Interviewer: The surface to be covered lies on a ferrous iron transporter FeoA-like domain-containing protein, where a helix and nearby loops and strands form a nonpolar patch flanked by arginines.

The target sequence is: MELSKLQQGQEATIIGFDGLSNDVRKKLMVMGLLPNTPIKLIRFAPMGDPIQVEVRGVSIAVRANMAASILVEVK

The starting minibinder, 77 residues long, is: SNDEKAEQFLLKLFFKLIDGVLNSKELKSKEEKIKLIRKVAEIIERLASRRIRSRRRAERFKRQIREDAKYFIEELQ

In silico complex, binder last:
Amino acid sequence: MELSKLQQGQEATIIGFDGLSNDVRKKLMVMGLLPNTPIKLIRFAPMGDPIQVEVRGVSIAVRANMAASILVEVK
Amino acid sequence: SNDEKAEQFLLKLFFKLIDGVLNSKELKSKEEKIKLIRKVAEIIERLASRRIRSRRRAERFKRQIREDAKYFIEELQ
């Protein structure tokens, strides 16, 4: 499922990316968004963009359109 | 905890250094970038051994860094 479809407080594991250029994939990866990495959705900003997530103890803001291209698996 | 702070600092440093390698204008060859990614991982692992007090946490952190480096190397190939 897409990261953007998680609910607040929901945990998942990043499994990959969908339809992203290599440059965009690299940018997401150096932010800490890597395959096989646990991720938790913390909150949506008041306007719905960006989405705040937590990865390995680090809080990261992800644009909503990018979150739709990040694939996760819920336990 | 002090170990959690050390881990977060080293993780941020790792990704910052990798970002620098991937965007370097001086390193034109993917083979040069791959060698440098491995060196960055080794440096971060050494710092982890010195800065993370719990041996179990340090070993887990080092394994995660090695796995992360594999993904970045795969992106270059």

How do they meet?

Designer: The binder uses helices 1 and 3. Its Phe15 and Phe72 cover the patch around target Val30 and Leu34, while its Asp68 and Glu75 form salt bridges with target Arg56 and Arg25, respectively. All structures and binding effects here are computed predictions, with nothing measured at the bench.

Interviewer: Binder Phe15, in helix 1, rests against target Val30, Gly32 and Leu34. Is the Phe15Ile mutant a stronger binder?

Designer: No, it is predicted to be far weaker. No reliable bound arrangement emerges, so there are no new contacts to interpret. Isoleucine branches right beside the backbone, which may fit poorly here. The starting sequence remains the working design.

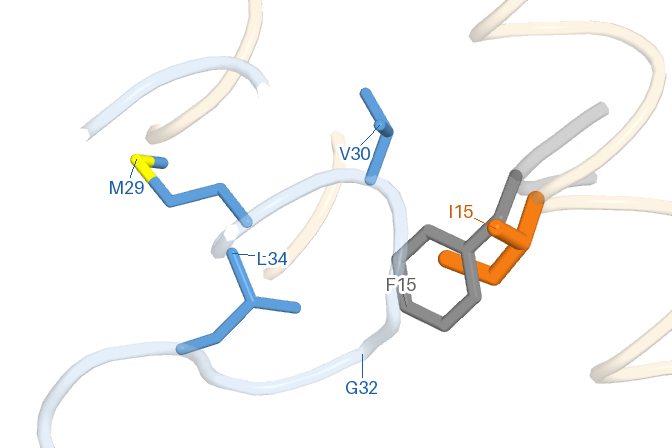
Phe15Ile is shown with the old side chain in gray, the new one in orange, and target Met29, Val30, Gly32 and Leu34 in blue. Throughout, dashed lines are the polar contacts of just the one model drawn; the text counts only contacts that most of the models share.

Interviewer: Does Phe15Leu, replacing that same ring, enhance binding?

Designer: Yes, it enhances predicted binding, and this mutant becomes the working design. Leu15 keeps only the contact with target Val30, so extra contact is not the explanation. Leucine branches farther out than isoleucine and is smaller than phenylalanine, so it may settle more comfortably than either.

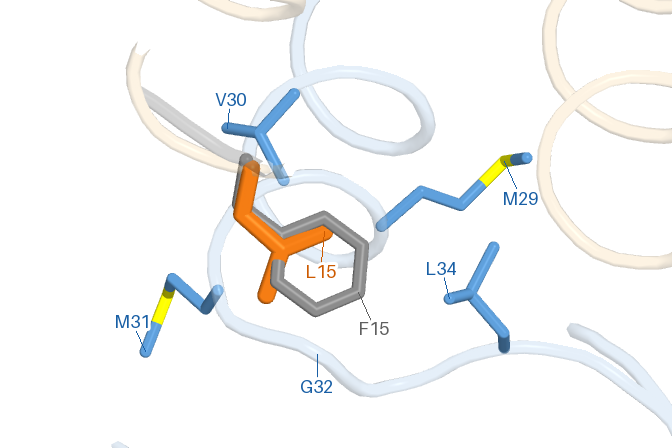
Phe15Leu is shown with target Met29, Val30, Met31, Gly32 and Leu34.

Interviewer: In helix 3, binder Phe72 lies against target Met29, Val30 and Leu34. What is the net effect of Phe72Ile?

Designer: A large net loss in computed binding. Ile72 reaches only target Leu34. Binder Leu15 picks up target Gly32, and binder Tyr71 picks up target Met29 and Leu34, but these apparently cannot substitute for a ring spanning the patch.

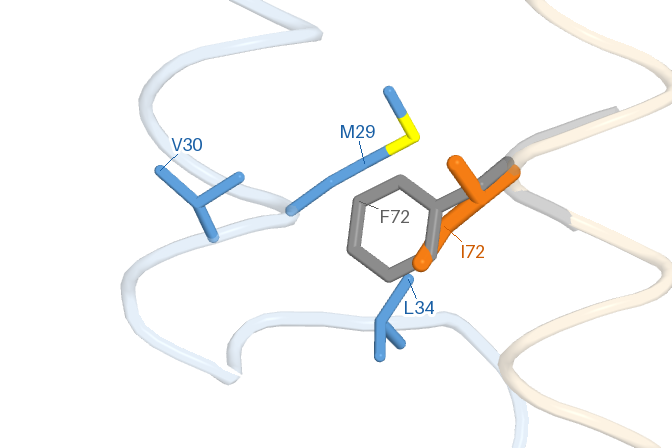
Phe72Ile appears beside target Met29, Val30 and Leu34.

Interviewer: Binder Ile65, also in helix 3, only grazes target Arg56. I'm curious whether Ile65Phe leaves the target bound more firmly.

Designer: No, less firmly, according to the prediction. The ring still just brushes that arginine, although binder Glu75 gains contact with target Arg25. The contacts don't explain the loss; perhaps the added bulk disturbs the binder's own packing.

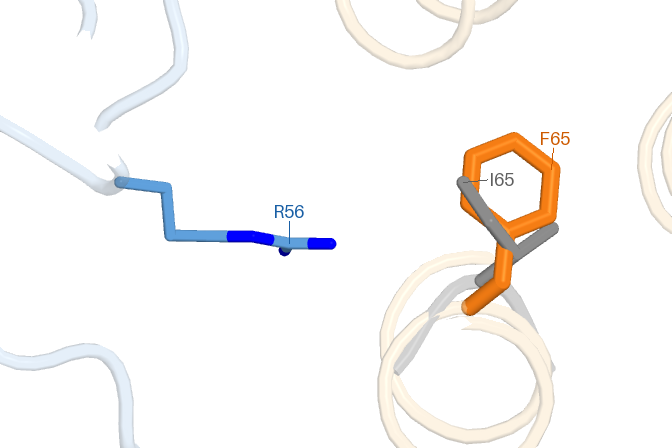
Ile65Phe is drawn with target Arg56.

Interviewer: Binder Leu15 touches target Val30. Would ordering Leu15Arg give me a better binder than I have now?

Designer: No, a much worse one is predicted. Arg15 touches target Val30 and Met31 and hydrogen-bonds to the latter's backbone, but its positive charge sits close to target Arg56. Binder Gln8 loses its packing against target Gly57 and Val58, while binder Glu75 gains some against target Arg25 and Lys26. Repulsion and the cost of putting a charge on a nonpolar patch probably outweigh the additions.

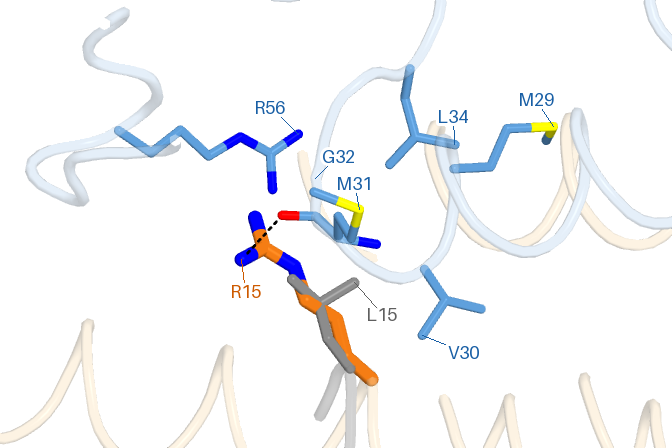
Leu15Arg is shown with target residues including Val30, Met31 and Arg56.

Interviewer: Returning to binder Phe72, over target Met29, Val30 and Leu34, is the Phe72Leu mutant a stronger binder?

Designer: No, it is modelled as far weaker. Leu72 holds target Met29 and Leu34 but lets go of Val30, while binder Leu15 adds target Gly32. With both leucine and isoleucine falling short, this position seems to need the reach or flat face of the ring.

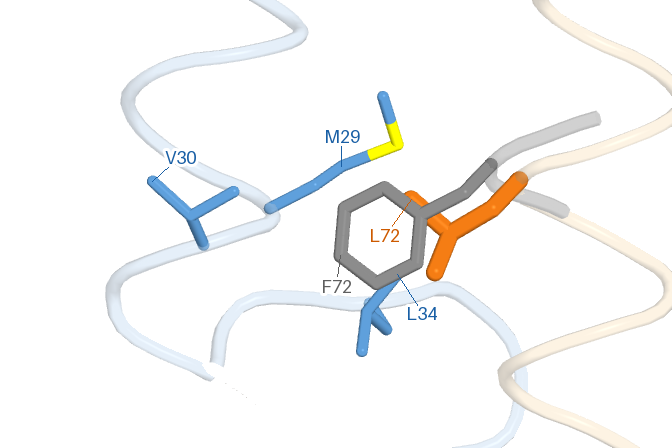
Phe72Leu appears with target Met29, Val30 and Leu34.

Interviewer: Does Leu15Ala, shortening a binder side chain that meets target Val30, enhance binding?

Designer: No, it sharply reduces predicted binding, and the binder cannot be placed on the target with confidence. Alanine suits a helix, but its methyl group is probably too short to cover the patch.

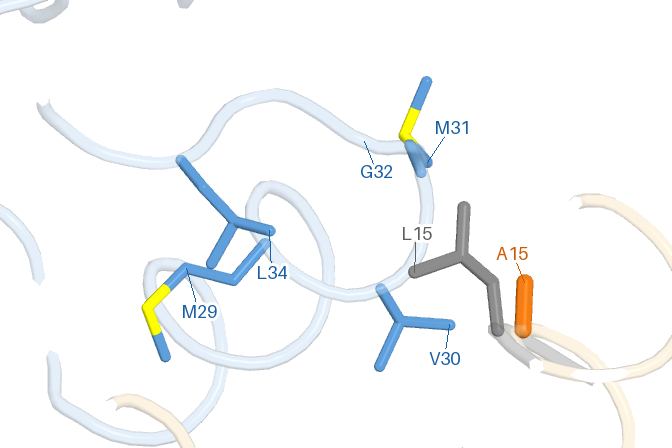
Leu15Ala is drawn with target Met29, Val30, Met31, Gly32 and Leu34.

Interviewer: Binder Glu67, in helix 3, makes only glancing contact with target Asn36. What is the net effect of Glu67Tyr?

Designer: A net loss in predicted binding. Tyr67 finds no lasting contact with the target. So little contact is lost that the cause is unclear, though glutamate's charge may suit this positively charged surface.

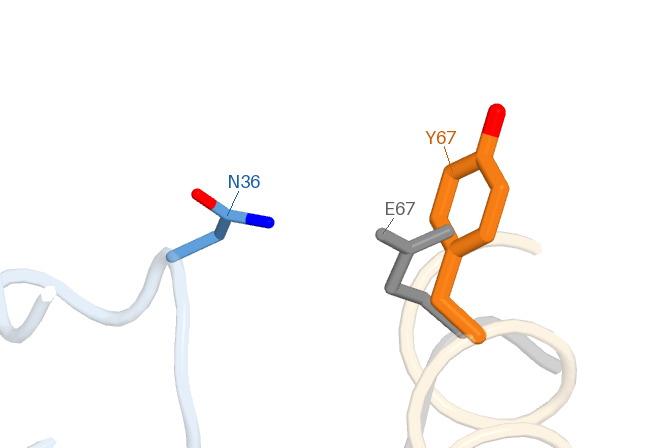
Glu67Tyr is shown with target Asn36.

Interviewer: In helix 1, binder Gln8 leans on target Gly57 and Val58. Does Gln8His hold the target more firmly?

Designer: No, less firmly in the prediction. His8 keeps target Gly57 but loses Val58, while binder Glu75 gains contact with target Arg25. The shorter, stiffer histidine may follow this edge less well than a flexible side chain.

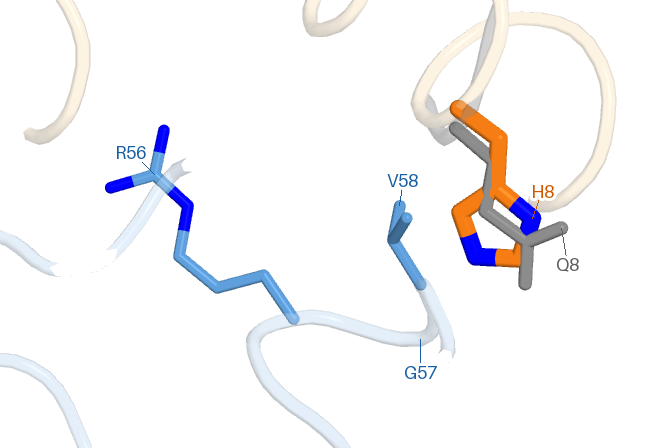
Gln8His appears beside target Arg56, Gly57 and Val58.

Interviewer: Farther along helix 1, binder Leu22 touches target Lys26. Would ordering Leu22Ile give me a better binder?

Designer: No, an equivalent one is expected. Ile22 meets the same lysine, and binder Glu75 adds packing against target Arg25 and Lys26 without evident benefit. Either shape seems adequate here. The working design still carries only Phe15Leu.

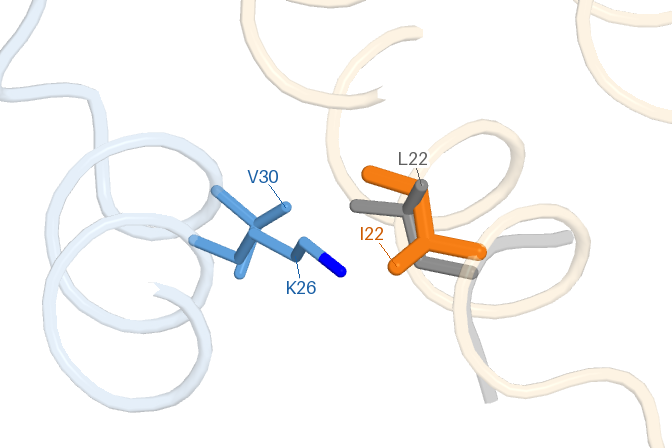
Leu22Ile is drawn with target Lys26 and Val30.

Interviewer: Binder Asp19, in the same helix, sits against target Val30. Is the Asp19Asn mutant a stronger binder?

Designer: No, it is predicted to bind about as well. The similarly sized Asn19 keeps that contact, suggesting that the negative charge matters little here.

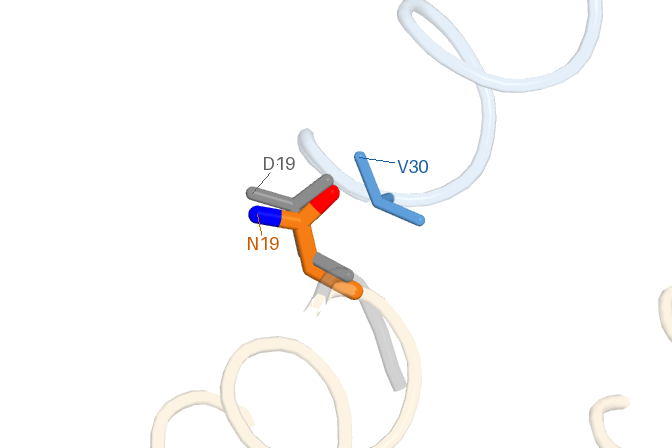
Asp19Asn is shown with target Val30.

Interviewer: In helix 3, binder Gln64 lies against target Arg56. Does the replacement Gln64Asn enhance binding?

Designer: No, computed binding is essentially unaltered. Asn64, one carbon shorter, hardly reaches the arginine, so that contact probably contributes little.

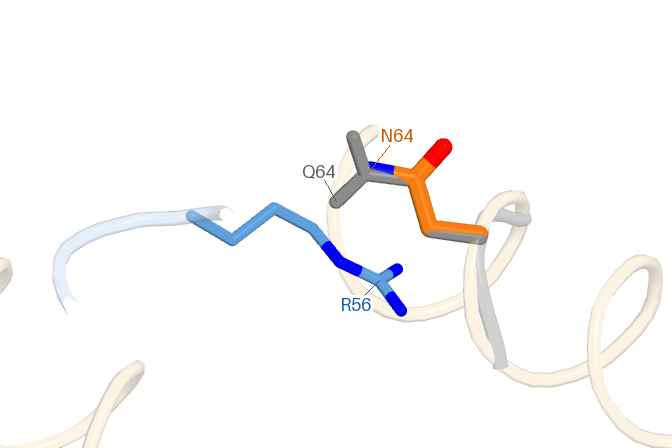
Gln64Asn appears with target Arg56.

Interviewer: Binder Leu11 also touches target Arg56, from helix 1. What is the net effect of Leu11Phe?

Designer: A net gain in predicted binding. Phe11 keeps target Arg56 and extends to Gly32 and Leu34. Binder Leu15 also gains target Gly32, and binder Glu75 gains target Lys26. The ring probably helps by covering nonpolar surface that binder Phe15 touches in the starting design, and aromatic rings also pair well with arginine. The working design now carries Leu11Phe + Phe15Leu.

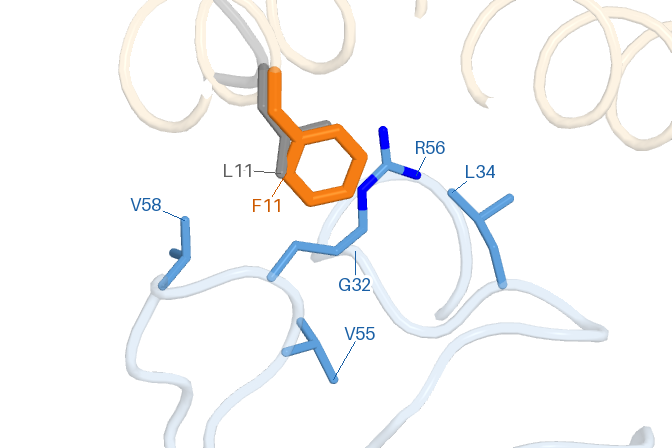
Leu11Phe is drawn with target Gly32, Leu34, Val55, Arg56 and Val58.

Interviewer: In this working design, binder Gln8 rests on target Gly57 alone. Does Gln8Arg leave the target bound more firmly?

Designer: No, about as firmly, by the prediction, so glutamine stays. Arg8 keeps target Gly57, and binder Leu22 gains contact with target Lys26. A long, flexible side chain seems acceptable at this edge even when positively charged.

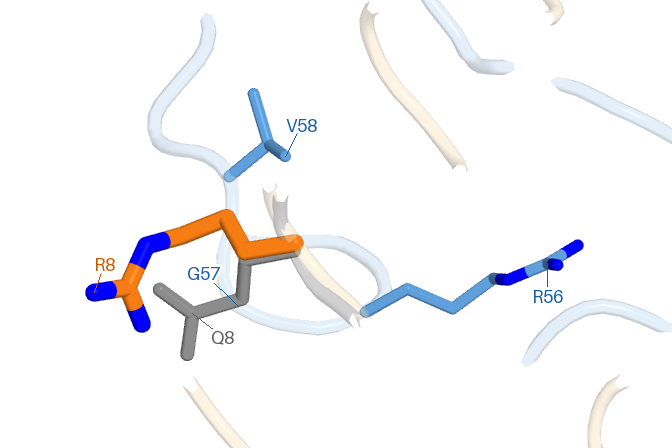
Gln8Arg is shown beside target Arg56, Gly57 and Val58.

Interviewer: Binder Glu67 now hydrogen-bonds to target Asn36. Would ordering Glu67Asn give me a better binder?

Designer: No, the prediction is an equivalent binder. Asn67 has no stable target contact, so neither the hydrogen bond nor the charge seems essential. That makes tyrosine's bulk a likelier cause of its loss than the missing charge, although the two mutants come from different working designs.

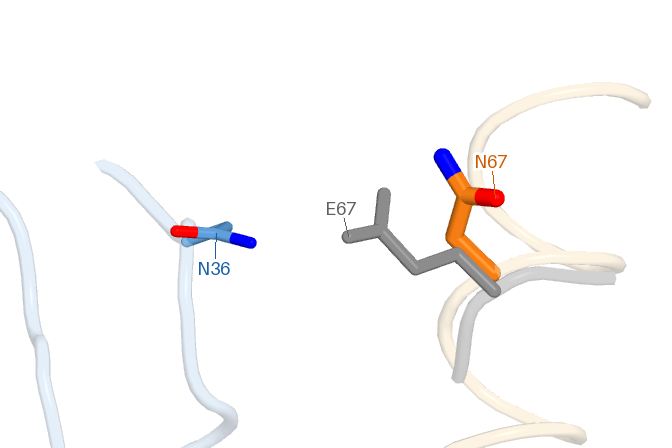
Glu67Asn appears with target Asn36.

Interviewer: Binder Lys12, in helix 1, lies against target Val58. Is the Lys12Leu mutant a stronger binder?

Designer: No, it is modelled to bind about as well. Leu12 touches the same valine, and lysine's hydrocarbon stem presumably already supplies what that contact needs.

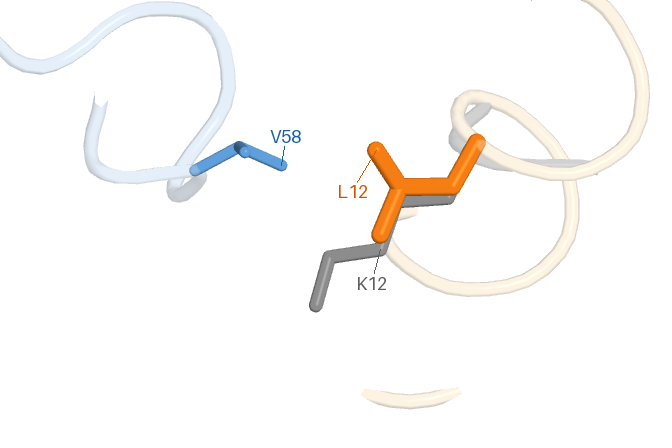
Lys12Leu is drawn with target Val58.

Interviewer: Binder Tyr71, in helix 3, rests on target Pro35. Does Tyr71His enhance binding?

Designer: No, predicted binding is about the same, so tyrosine stays. His71 keeps the proline contact, and binder Leu22 picks up target Lys26. Either ring can apparently offer the proline a flat face.

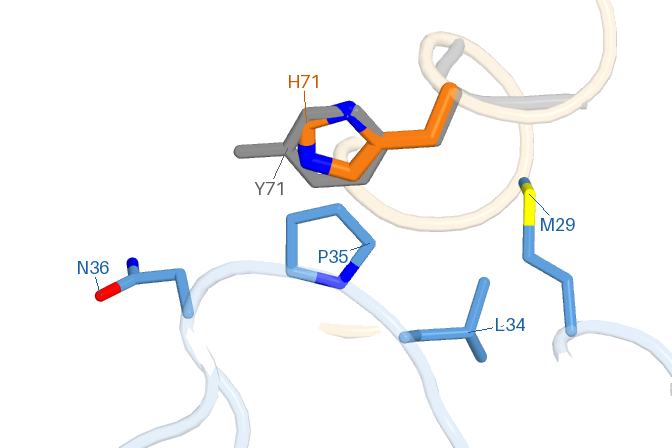
Tyr71His is shown with target Met29, Leu34, Pro35 and Asn36.

Interviewer: Which design comes out best overall?

Designer: The one carrying Leu11Phe + Phe15Leu. It is predicted to bind far better than the starting design, with a confidently modelled interface.

Its sequence is: SNDEKAEQFLFKLFLKLIDGVLNSKELKSKEEKIKLIRKVAEIIERLASRRIRSRRRAERFKRQIREDAKYFIEELQ

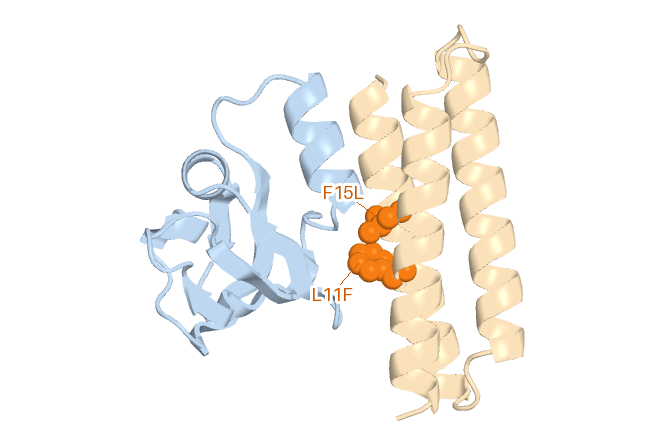
The whole final complex is shown with the target in pale blue, the binder in pale orange, and the Leu11Phe + Phe15Leu side chains as orange spheres.

Interviewer: What does this target want from a binder?

Designer: The predictions favor well-fitted nonpolar cover over target Met29, Val30, Gly32 and Leu34, supplied by phenylalanine at binder positions 11 and 72 and leucine at 15. On either side, binder Asp68 and Glu75 pair with target Arg56 and Arg25, though no mutant tests how much those salt bridges contribute.

The surrounding positions look more forgiving. Binder positions 12, 19, 22, 64 and 71 each accept a replacement with little predicted change, position 8 accepts a long, flexible polar side chain, and position 67 accepts glutamate or asparagine.

The predictions disfavor histidine at binder position 8 and bulky rings at 65 and 67, where they add no contact of their own. Most strongly, they disfavor trading the ring at 72 for leucine or isoleucine, and giving position 15 a side chain that is tiny, branched beside the backbone, or positively charged near target Arg56.